Researcher: The target is a bacterial Pleckstrin homology domain-containing protein from Flavobacterium, and the binder is a 70-residue minibinder.

Target sequence: MFAVFIAIVTMFYFSLQDNQIEINDNIVKIKGNYGINLKTSEIKSIELVNELPKISIKTNGFALQTIKKGKFKTKNGENVKLFINSIKQPIIYITTNNNEKIYYSSKEKSNEEIFDQLKNEMKK

Starting binder sequence: EPPPSLKMQSVMAALYLKHQFSNELYKKMEKSDLSDEEKEKAEEAINKLDEELEAELIKLAEKVEKEDAQ

The predicted pose of the binder on its target:
């Protein structure tokens, strides 16, 4: 019981950690719980946006106040993957060739700088 | 920084476990034979439960935070 309790508290802390993003070698990797790997060839568009769509329900993820991570459904019925670590604007919006919709915002790093890195990787 | 108190750790564990529970409820509802209308009502119920539990746990966290500061 004690070890399970510690593990649960530890998982809570991991859910609060900023999602590290690695951008190199035609790969975009968003680390952490619910993380994803994308080949740049799978990415259709990358945009900066100022707000999330309105969320209807968390389908498989974690949320606490402004932090939202994992799979959600919007009020329009769209499935989205969120990696939202703060209320900071802008938010990075990625769509894939399979119409996956991904929103990313770092707490600790500049989202504008991450966006520039993403765009540069797409040019390769 | 000092580690959070045992009371605060318990609130943190509850906040995490709430999501595991609601994630599993959604999964079971999605796999069910419920009609589209019944699934919509179930989604609303899951969301309301999740919101109400979070609100109560946040209130408890605030109380514990004040107690820990004294």

The structures and the binding changes we discuss are all a model's calculations, not laboratory observations. The first step is S22T/N47S, with Ser22 on the binder's helix 1 and Asn47 on its helix 2. What happens?

Modeller: The pair is predicted to be beneficial, so both substitutions are carried forward. Binder Ser22 hydrogen-bonds to target Lys58, and Thr22 keeps that bond. Asn47 only grazes target Ser56 and Ile57, whereas Ser47 packs against Ile57 and hydrogen-bonds to the backbone of Ser56. The smaller polar side chain probably suits this strand edge better, but the two changes were not separated.

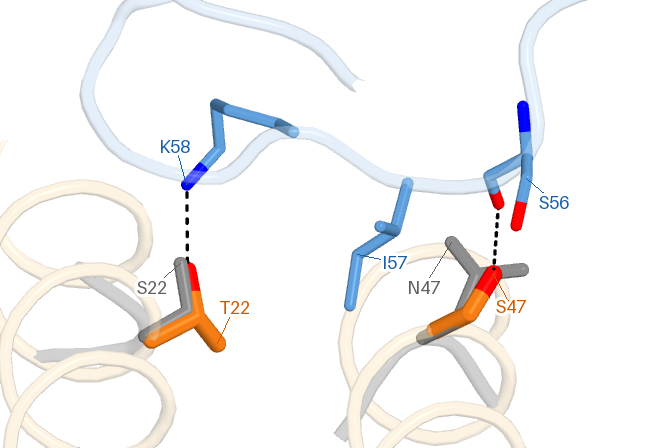
Close-up of S22T/N47S, with the old side chains in gray, the new ones in orange and target Ser56, Ile57 and Lys58 in blue. Only one of the repeated predictions is pictured each time, with dashes for its possible hydrogen bonds; the description keeps to bonds found in a majority of the models.

Researcher: Next is Q9K/M12F, both on helix 1. One brings in a positive charge, the other an aromatic ring. How does the pair fare?

Modeller: Predicted affinity decreases sharply, and the running best stays as it was. Before the change, binder Gln9 packs on target Phe5 and Val9, and Met12 on Phe12 and Tyr13. Afterwards the model no longer places the binder with confidence, so there are no new contacts to read. A lysine charge among such greasy residues may be costly, though the pair does not show which substitution does the harm.

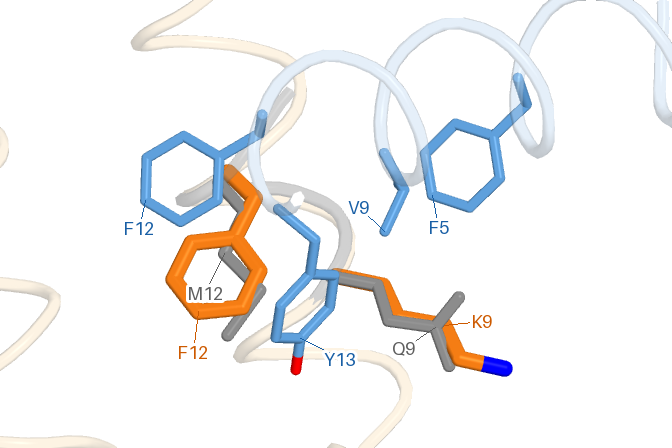
Close-up of Q9K/M12F laid onto the earlier design's pose, near target Phe5, Val9, Phe12 and Tyr13.

Researcher: L17I/N23D also falls on helix 1. The first changes the shape of a hydrophobic side chain, and the second turns an amide into an acid. What is the result?

Modeller: The modelled interface deteriorates badly, and neither change is kept. Leu17 had packed on target Ile8. Asn23 had hydrogen-bonded to Lys58, to Asn60 and to the backbone of Gly61, while also packing on Asn60. The variant's pose is too uncertain to show what replaces these contacts. An acid may fit that polar network less well than a neutral amide, but L17I could equally be involved.

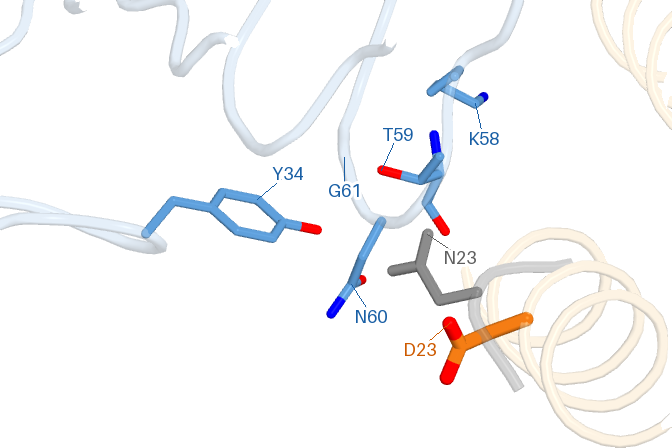
Close-up of N23D, near target Tyr34, Lys58, Thr59, Asn60 and Gly61.

Researcher: What about L15M/Y16M, which puts two flexible methionines side by side on helix 1?

Modeller: This is strongly deleterious by prediction, and the running best is unchanged. Binder Leu15 sits on target Phe12 and Leu64, and Tyr16 covers Ile8, Met11, Phe12 and Phe62. With both replaced, the model cannot settle on a binding pose. Losing the aromatic ring at position 16 is a plausible cause, but the pair leaves the blame unassigned.

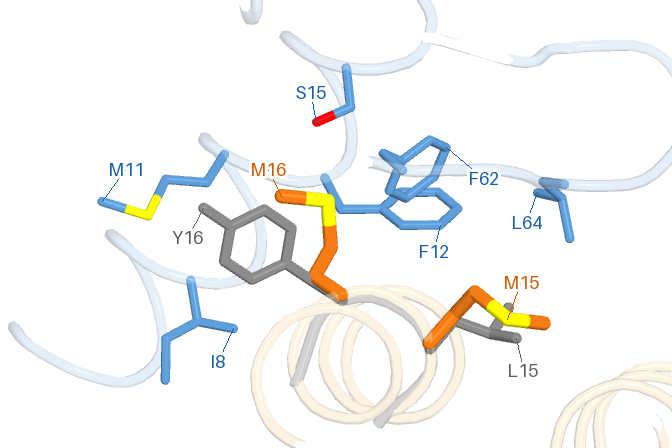
Close-up of L15M/Y16M laid onto the earlier design's pose, near target Ile8, Met11, Phe12, Ser15, Phe62 and Leu64.

Researcher: Now a single substitution on helix 2, E43D. It keeps the negative charge and shortens the side chain. Does that matter?

Modeller: It does: predicted affinity falls by a large margin, and Glu43 stays. That glutamate packs on target Ile57 and forms a salt bridge with Lys73. The Asp43 variant has no trustworthy pose. Since the charge is the same, the likeliest explanation is reach, with aspartate too short to serve both partners.

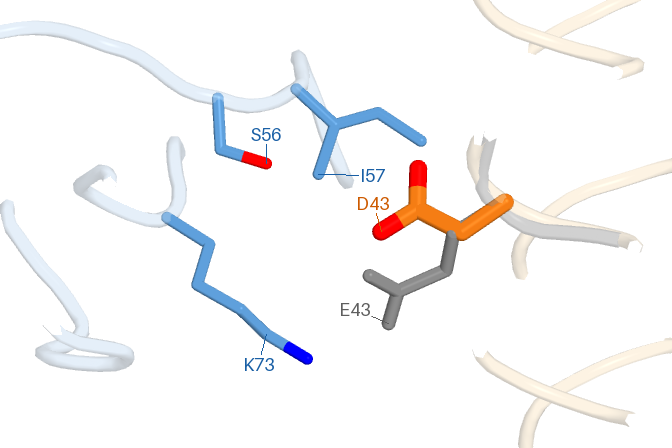
Close-up of E43D laid onto the earlier design's pose, near target Ser56, Ile57 and Lys73.

Researcher: E30S removes a negative charge near the end of helix 1. What does it do?

Modeller: The change is predicted to be neutral, and it is not carried forward. Neither Glu30 nor Ser30 holds a steady contact with the target, which fits the lack of effect.

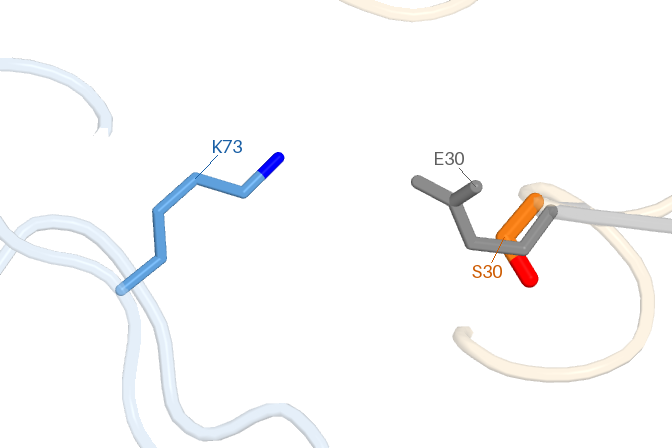
Close-up of E30S, with target Lys73 drawn.

Researcher: L17W/E54W places a tryptophan on each helix. How does the model judge it?

Modeller: As strongly deleterious, so the running best stands. Leu17 packs on target Ile8, while Glu54, on helix 2, makes only light contact with Ala63, Leu64 and Gln65. The model gives no reliable pose with the two tryptophans. Their bulk may be more than the interface can take, but which one matters is unresolved.

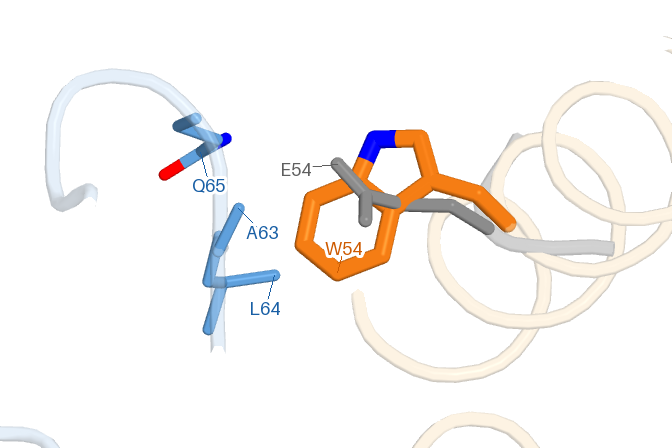
Close-up of E54W laid onto the earlier design's pose, near target Ala63, Leu64 and Gln65.

Researcher: Then Y26N/E54Y, which removes an aromatic ring from helix 1 and adds one to helix 2. Is that a fair exchange?

Modeller: Not according to the predictions: the modelled interface deteriorates greatly, and both original residues stay. In the running best, binder Tyr26 packs on target Ile57 and Thr59 and hydrogen-bonds to Lys73. Glu54 still has only its light contacts. No dependable pose emerges for the variant. Asparagine is smaller and lacks the ring, which may cost packing at position 26, though E54Y is not cleared.

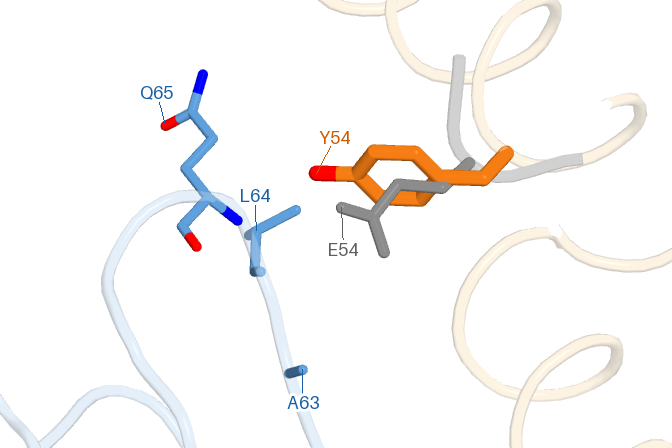
Close-up of E54Y laid onto the earlier design's pose, near target Ala63, Leu64 and Gln65.

Researcher: L17I/E54I puts isoleucine at both positions. What follows?

Modeller: Another large predicted loss, and nothing is carried forward. Leu17's packing on target Ile8 and Glu54's light touch on Ala63, Leu64 and Gln65 give way to a pose the model does not trust. E54I swaps a charged side chain for a hydrophobic one, which may be unwelcome there, but L17I changes at the same time.

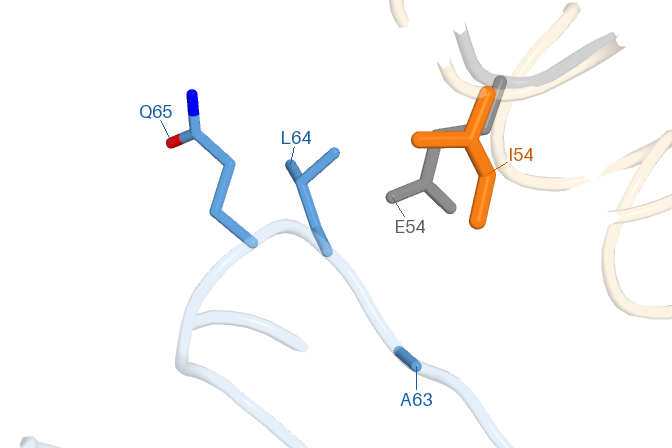
Close-up of E54I laid onto the earlier design's pose, near target Ala63, Leu64 and Gln65.

Researcher: L15I/D36E makes two conservative changes, one on helix 1 and one on helix 2. Do they register?

Modeller: Yes, predicted affinity increases, and the pair joins the running best. Leu15 packs on target Phe12 and Leu64; Ile15 keeps both and adds Phe62. Residue 36 has no steady target contact as either acid. The extra hydrophobic packing from Ile15 is therefore the likelier source of the gain, though L15I was not tried alone.

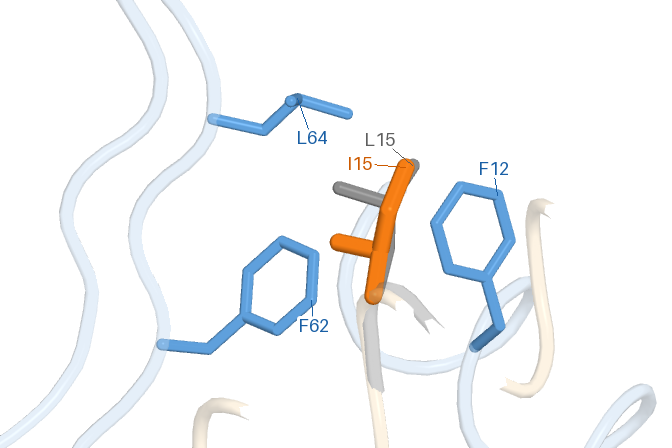
Close-up of L15I, near target Phe12, Phe62 and Leu64.

Researcher: M12A/H19Y trims one helix 1 side chain and enlarges another. What is the outcome?

Modeller: The pair is predicted to be highly deleterious, and the running best holds. Met12 packs on target Phe12 and Tyr13. His19 hydrogen-bonds to Lys58 and to the backbone of Ala63, and packs on Lys58, Phe62 and Ala63. None of this can be followed into the variant, whose pose is uncertain. Alanine offers much less hydrophobic surface than methionine, a possible cause that H19Y leaves unproven.

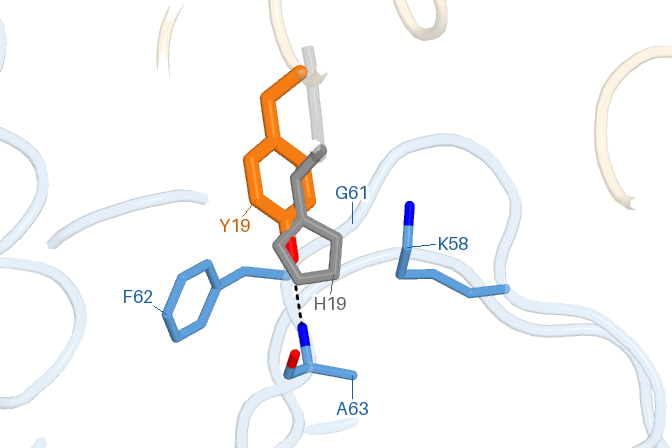
Close-up of H19Y, near target Lys58, Gly61, Phe62 and Ala63.

Researcher: N23P/Y26A is next, with a proline in the middle of helix 1 and an alanine one turn further on. How does it do?

Modeller: Predicted affinity drops steeply, and both substitutions are left behind. At stake are Asn23's hydrogen bonds to target Lys58, Asn60 and the Gly61 backbone, and Tyr26's contacts with Ile57, Thr59 and Lys73. The model finds no firm pose. Proline tends to disrupt a helix, which could be enough by itself, but Y26A also removes a ring.

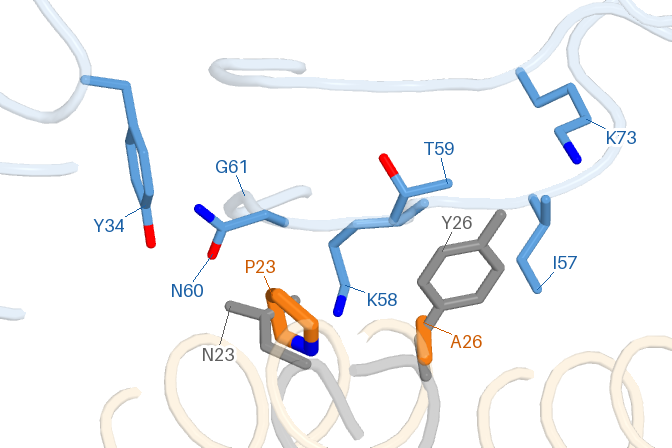
Close-up of N23P/Y26A laid onto the earlier design's pose, near target Tyr34, Ile57, Lys58, Thr59, Asn60, Gly61 and Lys73.

Researcher: L17K/E43R introduces two positive charges, one on each helix. What does the model show?

Modeller: The modelled interface deteriorates by a wide margin, and the running best is retained. This time the contacts are readable. Lys17 still packs on target Ile8, but Arg43 merely brushes Ile57 and the salt bridge with Lys73 is gone. Binder Asp50 gains a salt bridge with Lys58, evidently without making up the loss. Arginine and Lys73 are both positive, so repulsion probably contributes.

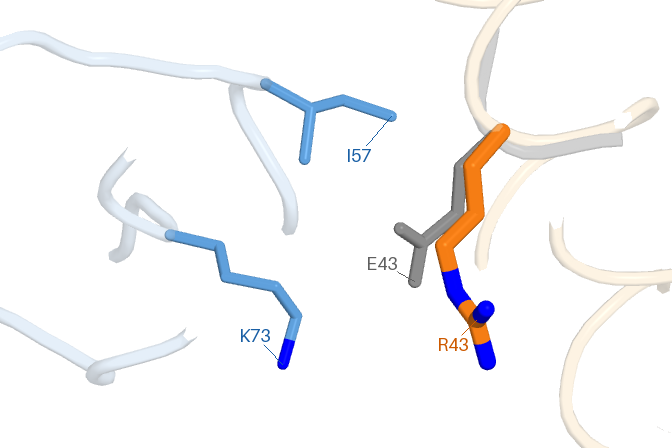
Close-up of E43R, near target Ile57 and Lys73.

Researcher: Y16F strips only the hydroxyl from the helix 1 tyrosine. Is it missed?

Modeller: Apparently not. The substitution is predicted to be neutral, and Tyr16 remains in the running best. Phe16 packs on the same target residues, Ile8, Met11, Phe12 and Phe62, which suggests that the ring does the work here.

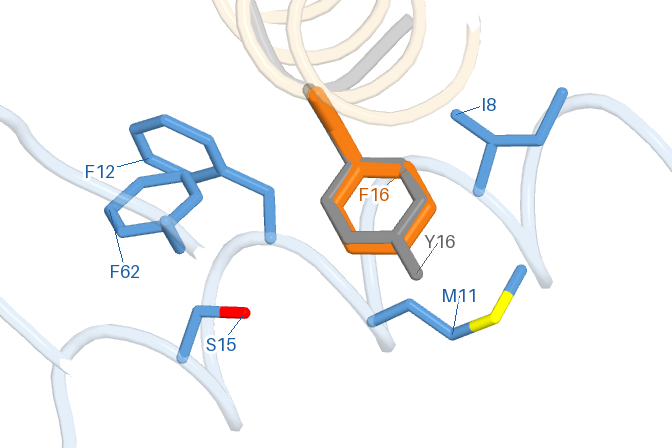
Close-up of Y16F, near target Ile8, Met11, Phe12, Ser15 and Phe62.

Researcher: T22N exchanges one polar side chain for another at a position already changed. Is asparagine tolerated?

Modeller: No, it is predicted to be strongly deleterious, and Thr22 stays. Yet Asn22 keeps the hydrogen bond to target Lys58, just as Thr22 does. The listed contacts do not explain the loss.

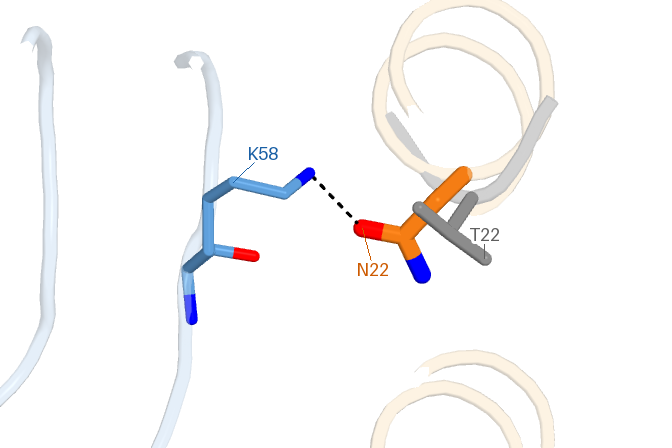
Close-up of T22N, near target Lys58.

Researcher: H19N replaces the helix 1 histidine with a smaller amide. What changes?

Modeller: Predicted affinity increases, and Asn19 enters the running best. His19 used its side chain to hydrogen-bond to target Lys58 and the Ala63 backbone. Asn19 keeps the Ala63 bond, while its own backbone now bonds to Lys58. It still packs on Lys58 and Phe62 but loses the packing on Ala63. Elsewhere, binder Glu54 now packs on Leu64 and hydrogen-bonds to the Gln65 backbone, and binder Ile58 packs on Gln65. The smaller side chain may let helix 2 sit closer.

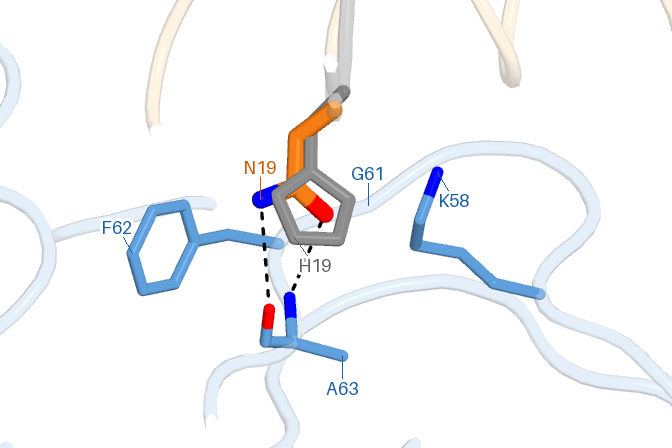
Close-up of H19N, near target Lys58, Gly61, Phe62 and Ala63.

Researcher: Which design stands at the end, and how does it compare with the start?

Modeller: The H19N design is the overall best, carrying S22T, N47S, L15I, D36E and H19N. Its predicted affinity is much higher than the starting design's, and its modelled pose is confident.

Final binder sequence: EPPPSLKMQSVMAAIYLKNQFTNELYKKMEKSDLSEEEKEKAEEAISKLDEELEAELIKLAEKVEKEDAQ

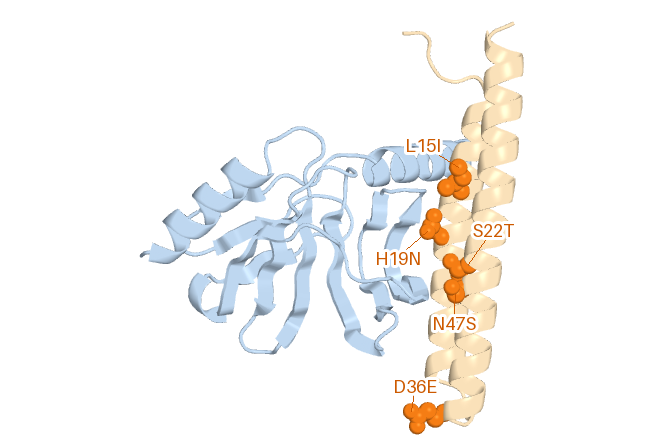
The whole final complex, with the target in pale blue, the binder in pale orange and the side chains that differ from the start as orange spheres.

Researcher: What does this target want from a binder?

Modeller: The predictions favor a hydrophobic face on helix 1 against the target's Phe5, Ile8, Phe12, Phe62 and Leu64. Position 16 wants an aromatic ring, with or without the hydroxyl. Isoleucine looks good at 15, while Met12 and Leu17 are best left alone, although every change to them came with another.

Next to that face, the predictions favor compact polar side chains: asparagine at 19, threonine at 22 and serine at 47. Asparagine at 22 is to be avoided, for reasons the contacts leave open. Asn23 and Tyr26 appear worth keeping for their bonds and packing, again with doubt because their substitutions were paired.

On helix 2, Glu43 is the clearest requirement: it needs both negative charge and length to meet target Lys73, and even aspartate is predicted to fail. Glu54 is also best kept, since tryptophan, tyrosine and isoleucine all appeared in much weaker variants, though never alone. Position 30, away from the target, seems free to vary.